# Antibody Fv mutations at the loop surface of a bacterial cupin domain protein

The target was a bacterial cupin domain protein, from a family known for its small β-barrel fold.

Target sequence: MRGFIQDIEELTVKNENFRQVLYTAKNCQLVLMALKPKEEIGAEVHTLDQFFRVEEGTGEAVLDGVRTPIRAGFAVVVPAGANHNIINTGKDPMKLYTLYSPPNHRDGVVHHTRAEAEADNEHFDGKTSELQLTNKDNGLQKS

Starting Fv: VH: QVQLVQSGAEVKKPGASVKVSCKAFGYTFEVNDFHWVRQAPGQGLEWVGWISGYNGRTNYAQKFQGRVTMTRDTSISTAYMELSRLRSDDTAVYYCARSPPNEIYLDIWGQGTMVTVSS VL: DIQMTQSPSSVSASVGDRVTIACRASESIWRLLNWYQQRPGKAPQLLIYAADKLQSGVPSRFSGSGSGTDFTLTINSLQPEDFATYYCQQGSNLRLTFGGGTKLEIK

Co-folded model of the target and the binder:
């Protein structure tokens, strides 16, 4: 297996997509997010645990109604069942990455905007990056 | 198409156990979550619990804790609910219902299984 | 557990009428409320999720609104097939609870 070994800070800061799935393993999924000023992920509850790391920007994390200011360097851990939201309250883009456990989205999903993400009714389909990376390497896999 | 098919009606005596099955067709069983919801005659909907098709984790309504066991067999795309120490007030239609991965809404429902508990 | 209170418990209406059904949560569930329709003798069917999003195949005469603790299902221009029982449901703490239901009957 190849795994994923990259400069996550660089990838996160350069990301312009609202959501971009980077790597999907069996038990976790790494995703980039970017929020425009005043944009938010949207209040939701998942049956999964979710970690966020803010690499750039300022905003608020909301956990079960409790609002906490966040900025670059902050981590937010959302346990399963908690109502949560991340809101960009600053004047600049907020850049963050998140880890779902277990996976939440189809591997390879890219949503350029929040509207695109809200319109897309996709869910994790059980396919990991290791399988799909092997297929994308043009069947030249050495097995 | 996508559907959930449940096992047939059961008649049980108080103190017995019942095991209801729910077989999934037309979609990937092992990434979805499966809920059990019951409805006594003429009454509303009552959530019993859920099981992850993916990892088999469960969460039960407190009312049923200690009496219900939910399992799944991914090789045959089937979820199970077993309710023990049956009482007459357990008489109900038992539905299985699917939620998409990690969601809390129930978008596909089985046809229901009538469980009658009579002395 | 989060208590879900529906009102009214029943309503009589005619084809073509506009009907609203209320659902109240005992604590904030944000927008995490779902609505189901159950026709007599049938399994429930999802109508609306996340307070206001229509499930695929649901007619546009159905709409949902609300956030926090107070939510509304609205049915515009009732059709004969809309006479059914309606349930709200939340799962914000991973433990699902349903409202008591609202039976919509023909006048």
């Amino acid at each position: 297996m190849r795994g994923f070994i990259q400069d996550i800070e660089e990838l996160t800061v350069k990301n312009e997509n609202f959501r971009q799935v980077l790597y999907t393993a069996k038990n976790c999924q790494l995703v980039l997010m970017a929020l425009k000023p005043k944009e938010e992920i949207g209040a939701e509850v998942h049956t999964l645990d979710q970690f966020f790391r803010v690499e750039e920007g300022t905003g608020e994390a909301v956990l079960d109604g409790v609002r906490t200011p966040i900025r670059a360097g902050f981590a937010v851990v959302v346990p399963a069942g908690a109502n949560h939201n991340i809101i960009n309250t600053g004047k600049d883009p907020m850049k963050l990455y998140t880890l779902y456990s277990p996976p939440n989205h189809r591997d390879g999903v890219v949503h350029h905007t929040r509207a695109e993400a809200e319109a897309d009714n996709e869910h994790f389909d059980g396919k990991t990056s290791e399988l799909q990376l092997t297929n994308k390497d043009n069947g030249l896999q050495k097995s | 198409q996508v559907q959930l098919v449940q096992s047939g009606a059961e008649v049980k005596k108080p103190g017995a156990s019942v095991k209801v099955s729910c077989k999934a067709f037309g979609y990937t069983f092992e990434v979805n979550d499966f809920h059990w919801v019951r409805q006594a005659p003429g009454q509303g909907l009552e959530w019993v619990g859920w099981i992850s098709g993916y990892n088999g984790r469960t969460n039960y309504a407190q009312k049923f804790q200690g009496r219900v066991t939910m399992t799944r067999d991914t090789s045959i795309s089937t979820a199970y609910m077993e309710l023990s120490r049956l009482r007459s007030d357990d008489t109900a239609v038992y539905y299985c219902a699917r939620s998409p991965p990690n969601e809390i809404y129930l978008d596909i429902w089985g046809q229901g299984t009538m469980v009658t508990v009579s002395s | 557990d989060i208590q879900m209170t529906q009102s009214p418990s029943s309503v009589s209406a005619s084809v073509g009428d506009r009907v609203t059904i209320a659902c109240r949560a005992s604590e904030s569930i944000w927008r995490l409320l779902n609505w189901y329709q159950q026709r007599p003798g049938k399994a429930p069917q999802l109508l609306i999720y996340a307070a206001d999003k229509l499930q695929s195949g649901v007619p546009s005469r159905f709409s949902g609104s609300g956030s926090g603790t107070d939510f509304t299902l609205t049915i515009n221009s009732l059709q004969p097939e809309d006479f059914a029982t309606y349930y709200c449901q939340q799962g914000s703490n991973l433990r699902l609870t349903f409202g008591g239901g609202t039976k919509l009957e023909i006048k």

The site consisted mostly of target loops, around Glu44 to Leu48, Ala80 to Asn83, Pro102 to Asn104 and His123 to Asp125. All structures and binding effects here were computed, not measured. Numbering is sequential along each chain, with no antibody scheme applied. Binder residues are marked VH or VL, and unmarked residues belong to the target. Each step was made on, and compared with, the baseline, meaning the best design so far.

## Step 1: VH V31Q + VL L32I

The calculation disfavored VH V31Q + VL L32I, so the start remained the baseline. VH Val31 in CDR-H1 had rested against Asp125, and VL Leu32 in CDR-L1 against Glu44 and Val45. A longer polar side chain and a β-branched one may have fitted these spots poorly, but the variant gave no reliable pose to check.

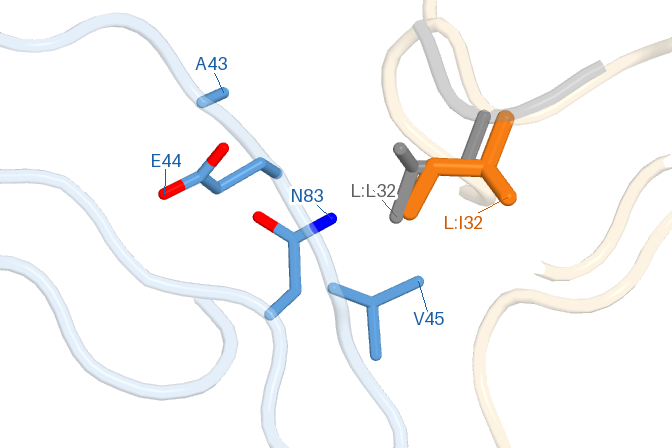
VL L32I near Ala43, Glu44 and Val45, with the old side chain in gray, the new one in orange and target residues in blue. Throughout, dashed lines are the polar contacts of just the one model drawn; some don't hold up in repeat predictions, and the text doesn't count them.

## Step 2: VH Y54K + VL W30Y

VH Y54K + VL W30Y was expected to hurt and was dropped. VH Tyr54 in CDR-H2 had hydrogen-bonded to the Lys26 backbone and lain against Lys26, Pro102 and Phe124, while VL Trp30 in CDR-L1 covered Val62 and Asn83. Lysine cannot offer a ring's flat face, a plausible cost, although the new complex was too uncertain to interpret.

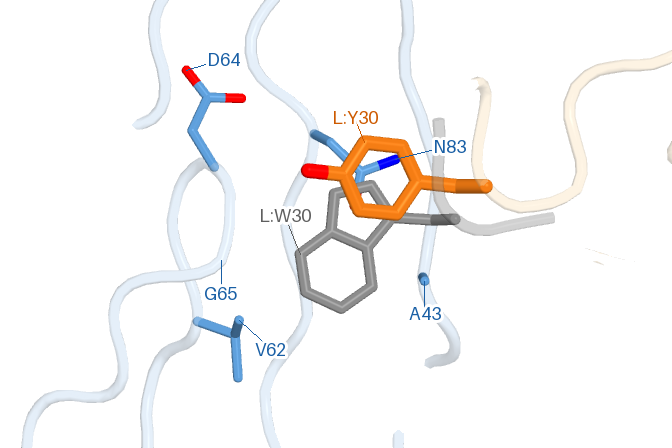
VL W30Y beside Ala43, Val62 and Asn83.

## Step 3: VH N102Y + VL W30Q

The pair VH N102Y + VL W30Q was disfavored and discarded. VH Asn102 in CDR-H3 had touched Leu48 and hydrogen-bonded to Thr47, Asn104 and the Pro103 backbone. The variant could not be placed confidently. Tyrosine may have crowded this polar niche, while glutamine removed the aromatic surface at VL 30.

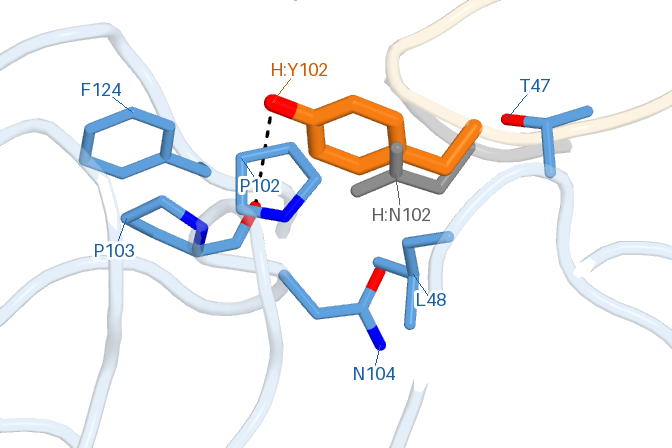
VH N102Y among Thr47, Leu48, Pro103 and Asn104.

## Step 4: VH E103K + VL W30Y

Combining VH E103K + VL W30Y was expected to hurt, leaving the baseline unchanged. VH Glu103 in CDR-H3 had packed against His123 and hydrogen-bonded to it. Lysine reverses the charge and cannot accept a hydrogen bond, which might have spoiled that pairing, though no dependable pose emerged.

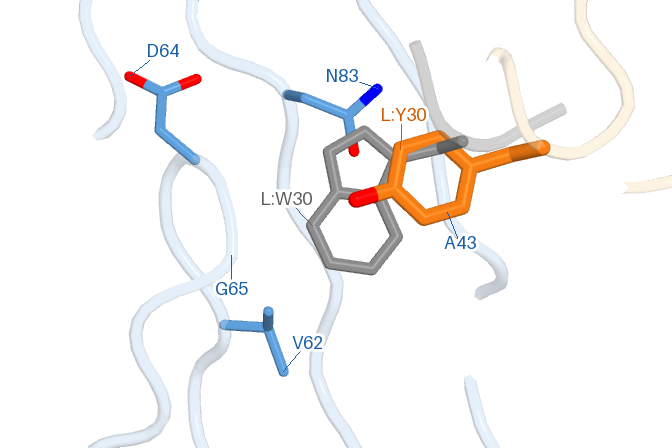
VL W30Y with Val62, Asp64, Gly65 and Asn83.

## Step 5: VH V31I + VL N93D

VH V31I + VL N93D was disfavored and set aside. Isoleucine enlarged the side chain next to Asp125, and aspartate added a charge where VL Asn93 in CDR-L3 had only grazed Gly81. The old contacts did not explain why such modest changes left the pose uncertain.

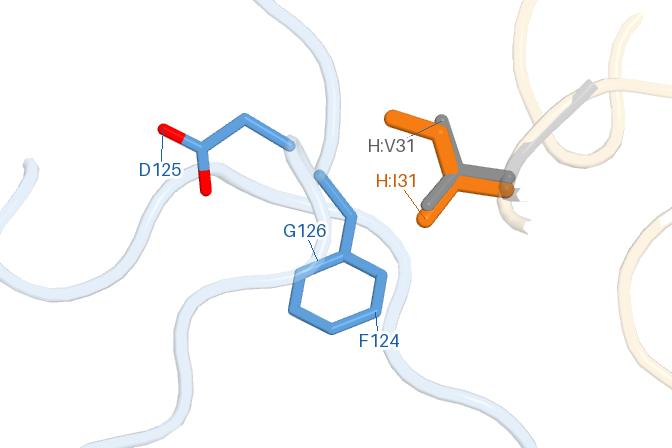
VH V31I next to Phe124, Asp125 and Gly126.

## Step 6: VH N102M + VL W30H

The calculation also disfavored VH N102M + VL W30H, and neither was kept. Methionine lacks the amide that VH Asn102 had offered to Thr47 and Asn104, and histidine offers Val62 and Asn83 less surface than tryptophan. Without a trustworthy structure, either remained a possible cause.

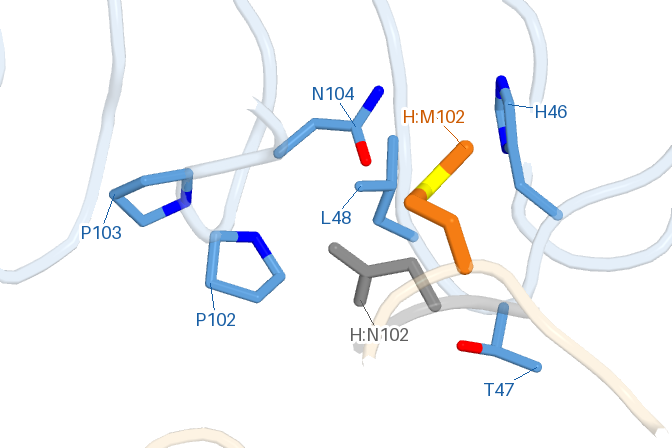
VH N102M near Thr47, Leu48 and Asn104.

## Step 7: VH P101Y + VL Y49Q

VH P101Y + VL Y49Q was expected to hurt, so the start stood. VH Pro101 in CDR-H3 had leaned on His123, and the framework residue VL Tyr49 had brushed Asn121. A bulky ring in place of proline could have reshaped the loop, but no clear binding mode was predicted.

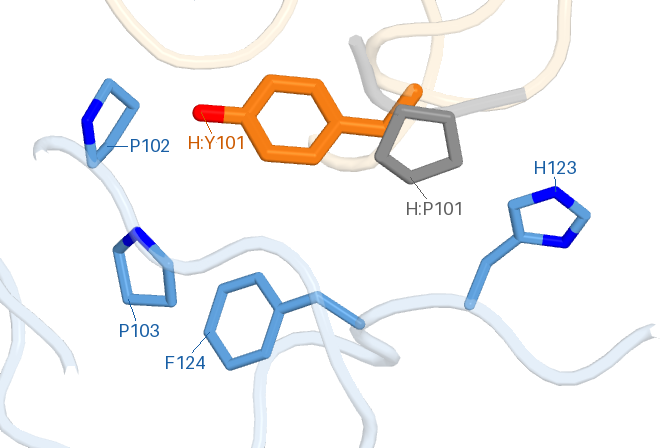
VH P101Y alongside Pro103, His123 and Phe124.

## Step 8: VH W50Q + VL S92F

With VH W50Q + VL S92F, the design was disfavored and not retained. VH Trp50 in CDR-H2 had packed against Thr47, while VL Ser92 in CDR-L3 sat just within reach of Val45 and Gly81. The pose was unresolved, so lost packing on Thr47 and crowding by phenylalanine were only candidate explanations.

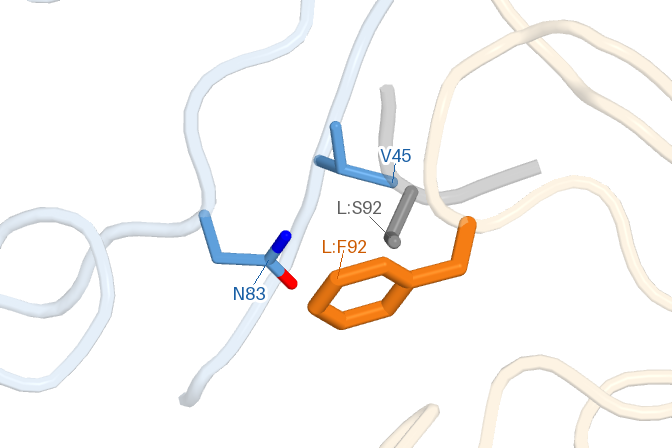
VL S92F beside Val45 and Asn83.

## Step 9: VH Y54W + VH Y105F

VH Y54W + VH Y105F was expected to hurt and was left behind. Both positions stayed aromatic but lost a hydroxyl. That may have mattered more for VH Tyr54, which had bonded to the Lys26 backbone, than for VH Tyr105 in CDR-H3, which had hardly reached His123. No reliable model was available to confirm this.

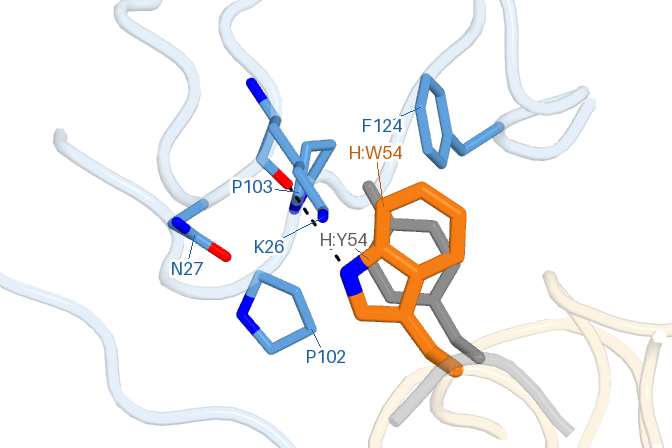
VH Y54W near Lys26, Asn27, Pro102 and Phe124.

## Step 10: VH E103A + VL L94H

The calculation disfavored VH E103A + VL L94H, and the baseline held. Alanine removed the carboxylate that had paired with His123. Histidine put a polar ring where VL Leu94 in CDR-L3 had fitted against Thr47, Ala80 and Gly81. Either could have been costly, but the new geometry was uncertain.

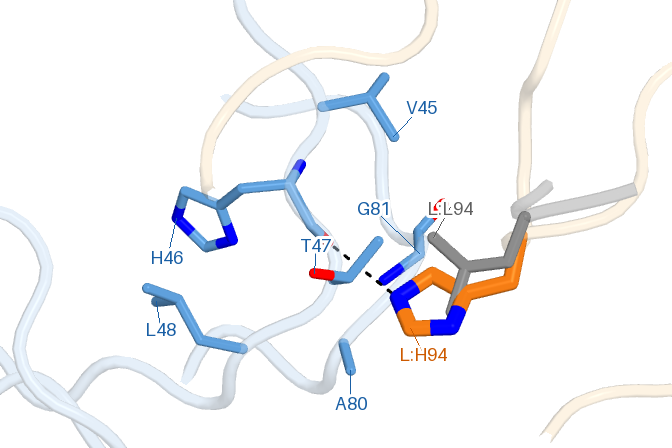
VL L94H with Thr47, Ala80 and Gly81.

## Step 11: VH N102S + VH Y105K

VH N102S + VH Y105K was strongly favored and became the baseline. Of the asparagine's network, VH Ser102 retained only a hydrogen bond to Asn104. VH Lys105 traded the tyrosine's glancing contact with His123 for a hydrogen bond to Asn121.

The interface also shifted elsewhere. In CDR-H1, VH Thr28 gained a hydrogen bond to the Asp125 backbone, and VH Asp33 both bonded to and packed against Thr47. VH Tyr54 lost its Lys26 bond and its Phe124 packing, and VH Pro101 left His123. A smaller residue at VH 102 may have let the loops settle differently, with the flexible lysine reaching a new polar partner, but neither mutation was tested alone.

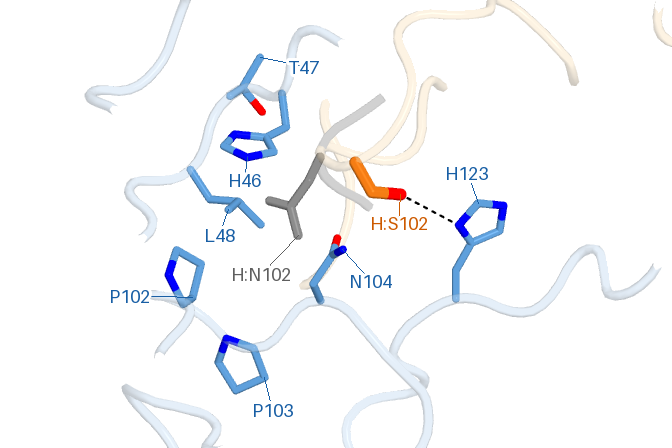
VH N102S among Thr47, Leu48, Pro103 and Asn104.

## Step 12: VH N32Y + VL W30Y

VH N32Y + VL W30Y was expected to help, and both mutations were carried forward. VH Asn32 in CDR-H1 had made no steady contact, and tyrosine there just reached His123. VL Tyr30 preserved the packing on Ala43 and Asn83 that tryptophan had made in the previous baseline. The VL Ser92 backbone gained a hydrogen bond to Asn83, and VL Leu94 gained packing on Val45 and Thr47.

VL W30Y had also appeared in the disfavored steps 2 and 4. Its partners may have caused those losses, or tyrosine may have suited only the rearranged interface.

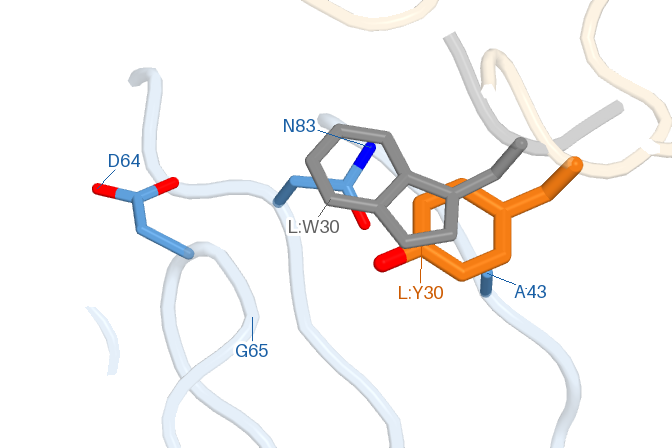
VL W30Y near Ala43, Gly65 and Asn83.

## Step 13: VH P101Q + VH I104L

The calculation favored VH P101Q + VH I104L, making this CDR-H3 variant the baseline. VH Gln101 kept the backbone-to-backbone hydrogen bond that proline had by then formed with Thr47, and its backbone bonded further to that residue. Unlike proline, glutamine has a backbone NH, which may explain the addition. VH Leu104 packed against Val45 as isoleucine had.

VL Tyr49 settled against Asn121 and the VL Ser92 side chain bonded to Asn83. Meanwhile VH Ser102 lost its Asn104 bond, and VL Leu94 withdrew from Val45 and Thr47. The net gain could not be assigned to either mutation.

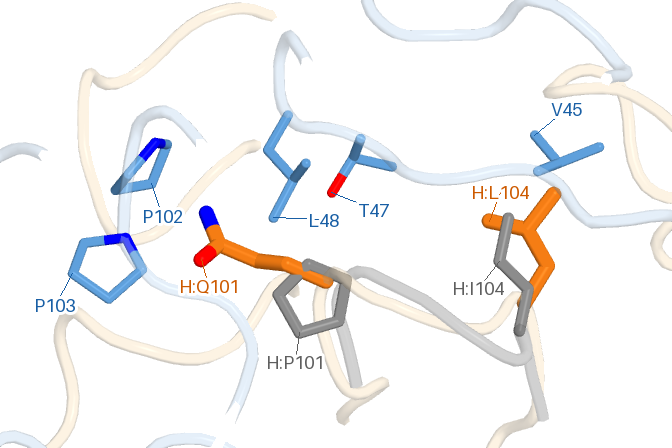
VH P101Q + VH I104L beside Val45, Thr47 and Leu48.

## Step 14: VH D33L + VL L32N

VH D33L + VL L32N was expected to hurt badly and was rejected. VH Leu33 still touched Thr47 but could not replace the aspartate's hydrogen bond. VL Asn32 gave up the leucine's packing on Ala43 and Glu44 and merely skimmed Asn83.

VH Leu104 also lost Val45, and VL Ser92 lost its bonds to Asn83. A new bond from VH Gln101 to Thr47 and renewed VL Leu94 packing did not compensate. The likely lesson was that polarity suited VH 33 and nonpolar packing suited VL 32, and this pair reversed both.

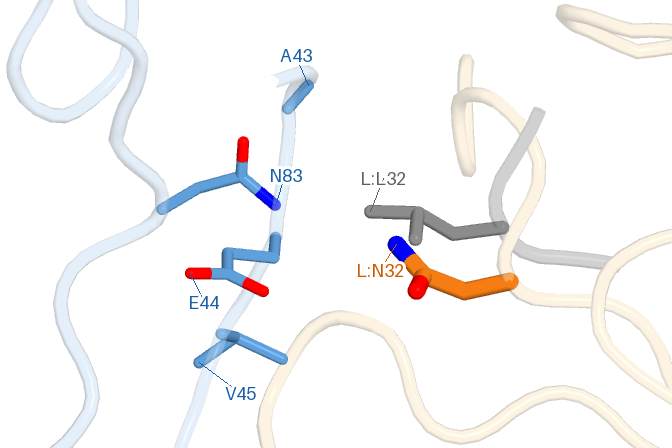
VL L32N with Ala43, Glu44 and Asn83.

## Step 15: VL Y30R + VL G91N

The pair VL Y30R + VL G91N was disfavored and not adopted. VL Arg30 kept the Ala43 contact but lost Asn83, and it sat close to the target's Arg67, where repulsion was plausible. VL Asn91 in CDR-L3 only grazed Val45, as glycine had. VL Leu94 regained Val45, while VL Tyr49 lost its packing on Asn121.

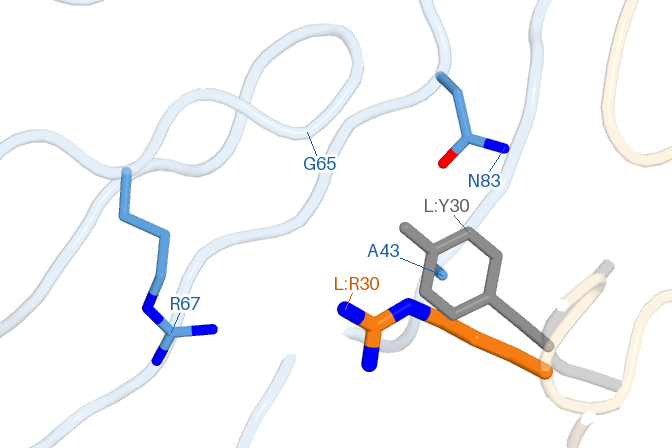
VL Y30R near Ala43, Arg67 and Asn83.

## Step 16: VL L32R + VL K53N

The calculation strongly disfavored VL L32R + VL K53N, so the baseline stayed. VL Arg32 still lay against Glu44 but exchanged packing on Ala43 for a hydrogen bond to its backbone. VL Lys53 in CDR-L2 had packed against the helical residue Glu118 and bonded to its backbone, whereas the shorter asparagine scarcely reached it. Asn83 lost both the VL Tyr30 packing and the VL Ser92 side-chain bond. The arginine's new bond apparently could not offset these losses.

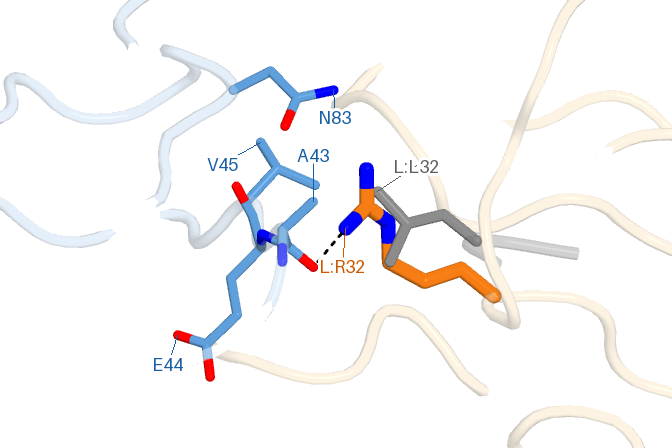
VL L32R beside Ala43, Glu44 and Val45.

## The final design

The best design came from step 13 and was strongly favored over the start, with a confidently predicted interface. It carried VH N32Y + P101Q + N102S + I104L + Y105K and VL W30Y.

Final Fv: VH: QVQLVQSGAEVKKPGASVKVSCKAFGYTFEVYDFHWVRQAPGQGLEWVGWISGYNGRTNYAQKFQGRVTMTRDTSISTAYMELSRLRSDDTAVYYCARSPQSELKLDIWGQGTMVTVSS VL: DIQMTQSPSSVSASVGDRVTIACRASESIYRLLNWYQQRPGKAPQLLIYAADKLQSGVPSRFSGSGSGTDFTLTINSLQPEDFATYYCQQGSNLRLTFGGGTKLEIK

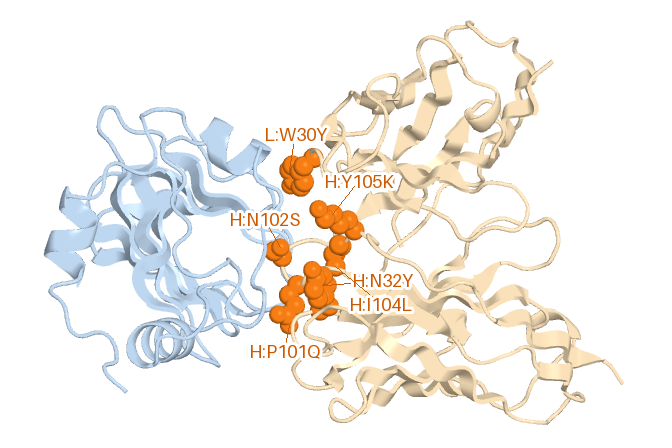
The whole final complex, with the target in pale blue, the binder in pale orange and side chains that differ from the start as orange spheres.

## What this target wants from a binder

The predictions favored a binder that surrounded Thr47, with a hydrogen-bonding carboxylate at VH 33, an aromatic face at VH 50 and backbone bonds from VH 101. Aliphatic side chains at VL 32 and VH 104 covered Ala43 to Val45. An aromatic ring at VL 30 and a small hydroxyl side chain at VL 92 held Asn83, and VL Leu94 lay on Gly81.

Along the target's Glu118 to Asp125 stretch, the favored model used long hydrogen-bond donors, VL Lys53 for Glu118 and VH Lys105 for Asn121. VL Tyr49, VH Pro100 and VH Val31 supplied packing there, and VH Thr28 bonded to the Asp125 backbone. VH Tyr54 rested on Pro102 and bonded to Asn27.

Since mutations always came in pairs, the cautions are inferences. The calculation disfavored designs with bulk at VH 102, where serine was preferred, a nonpolar residue at VH 33, a positive charge at VL 30 near Arg67, or a shorter side chain at VL 53. It also disfavored every variant that replaced VH Val31, VH Trp50, VH Tyr54, VH Glu103 or VL Leu32.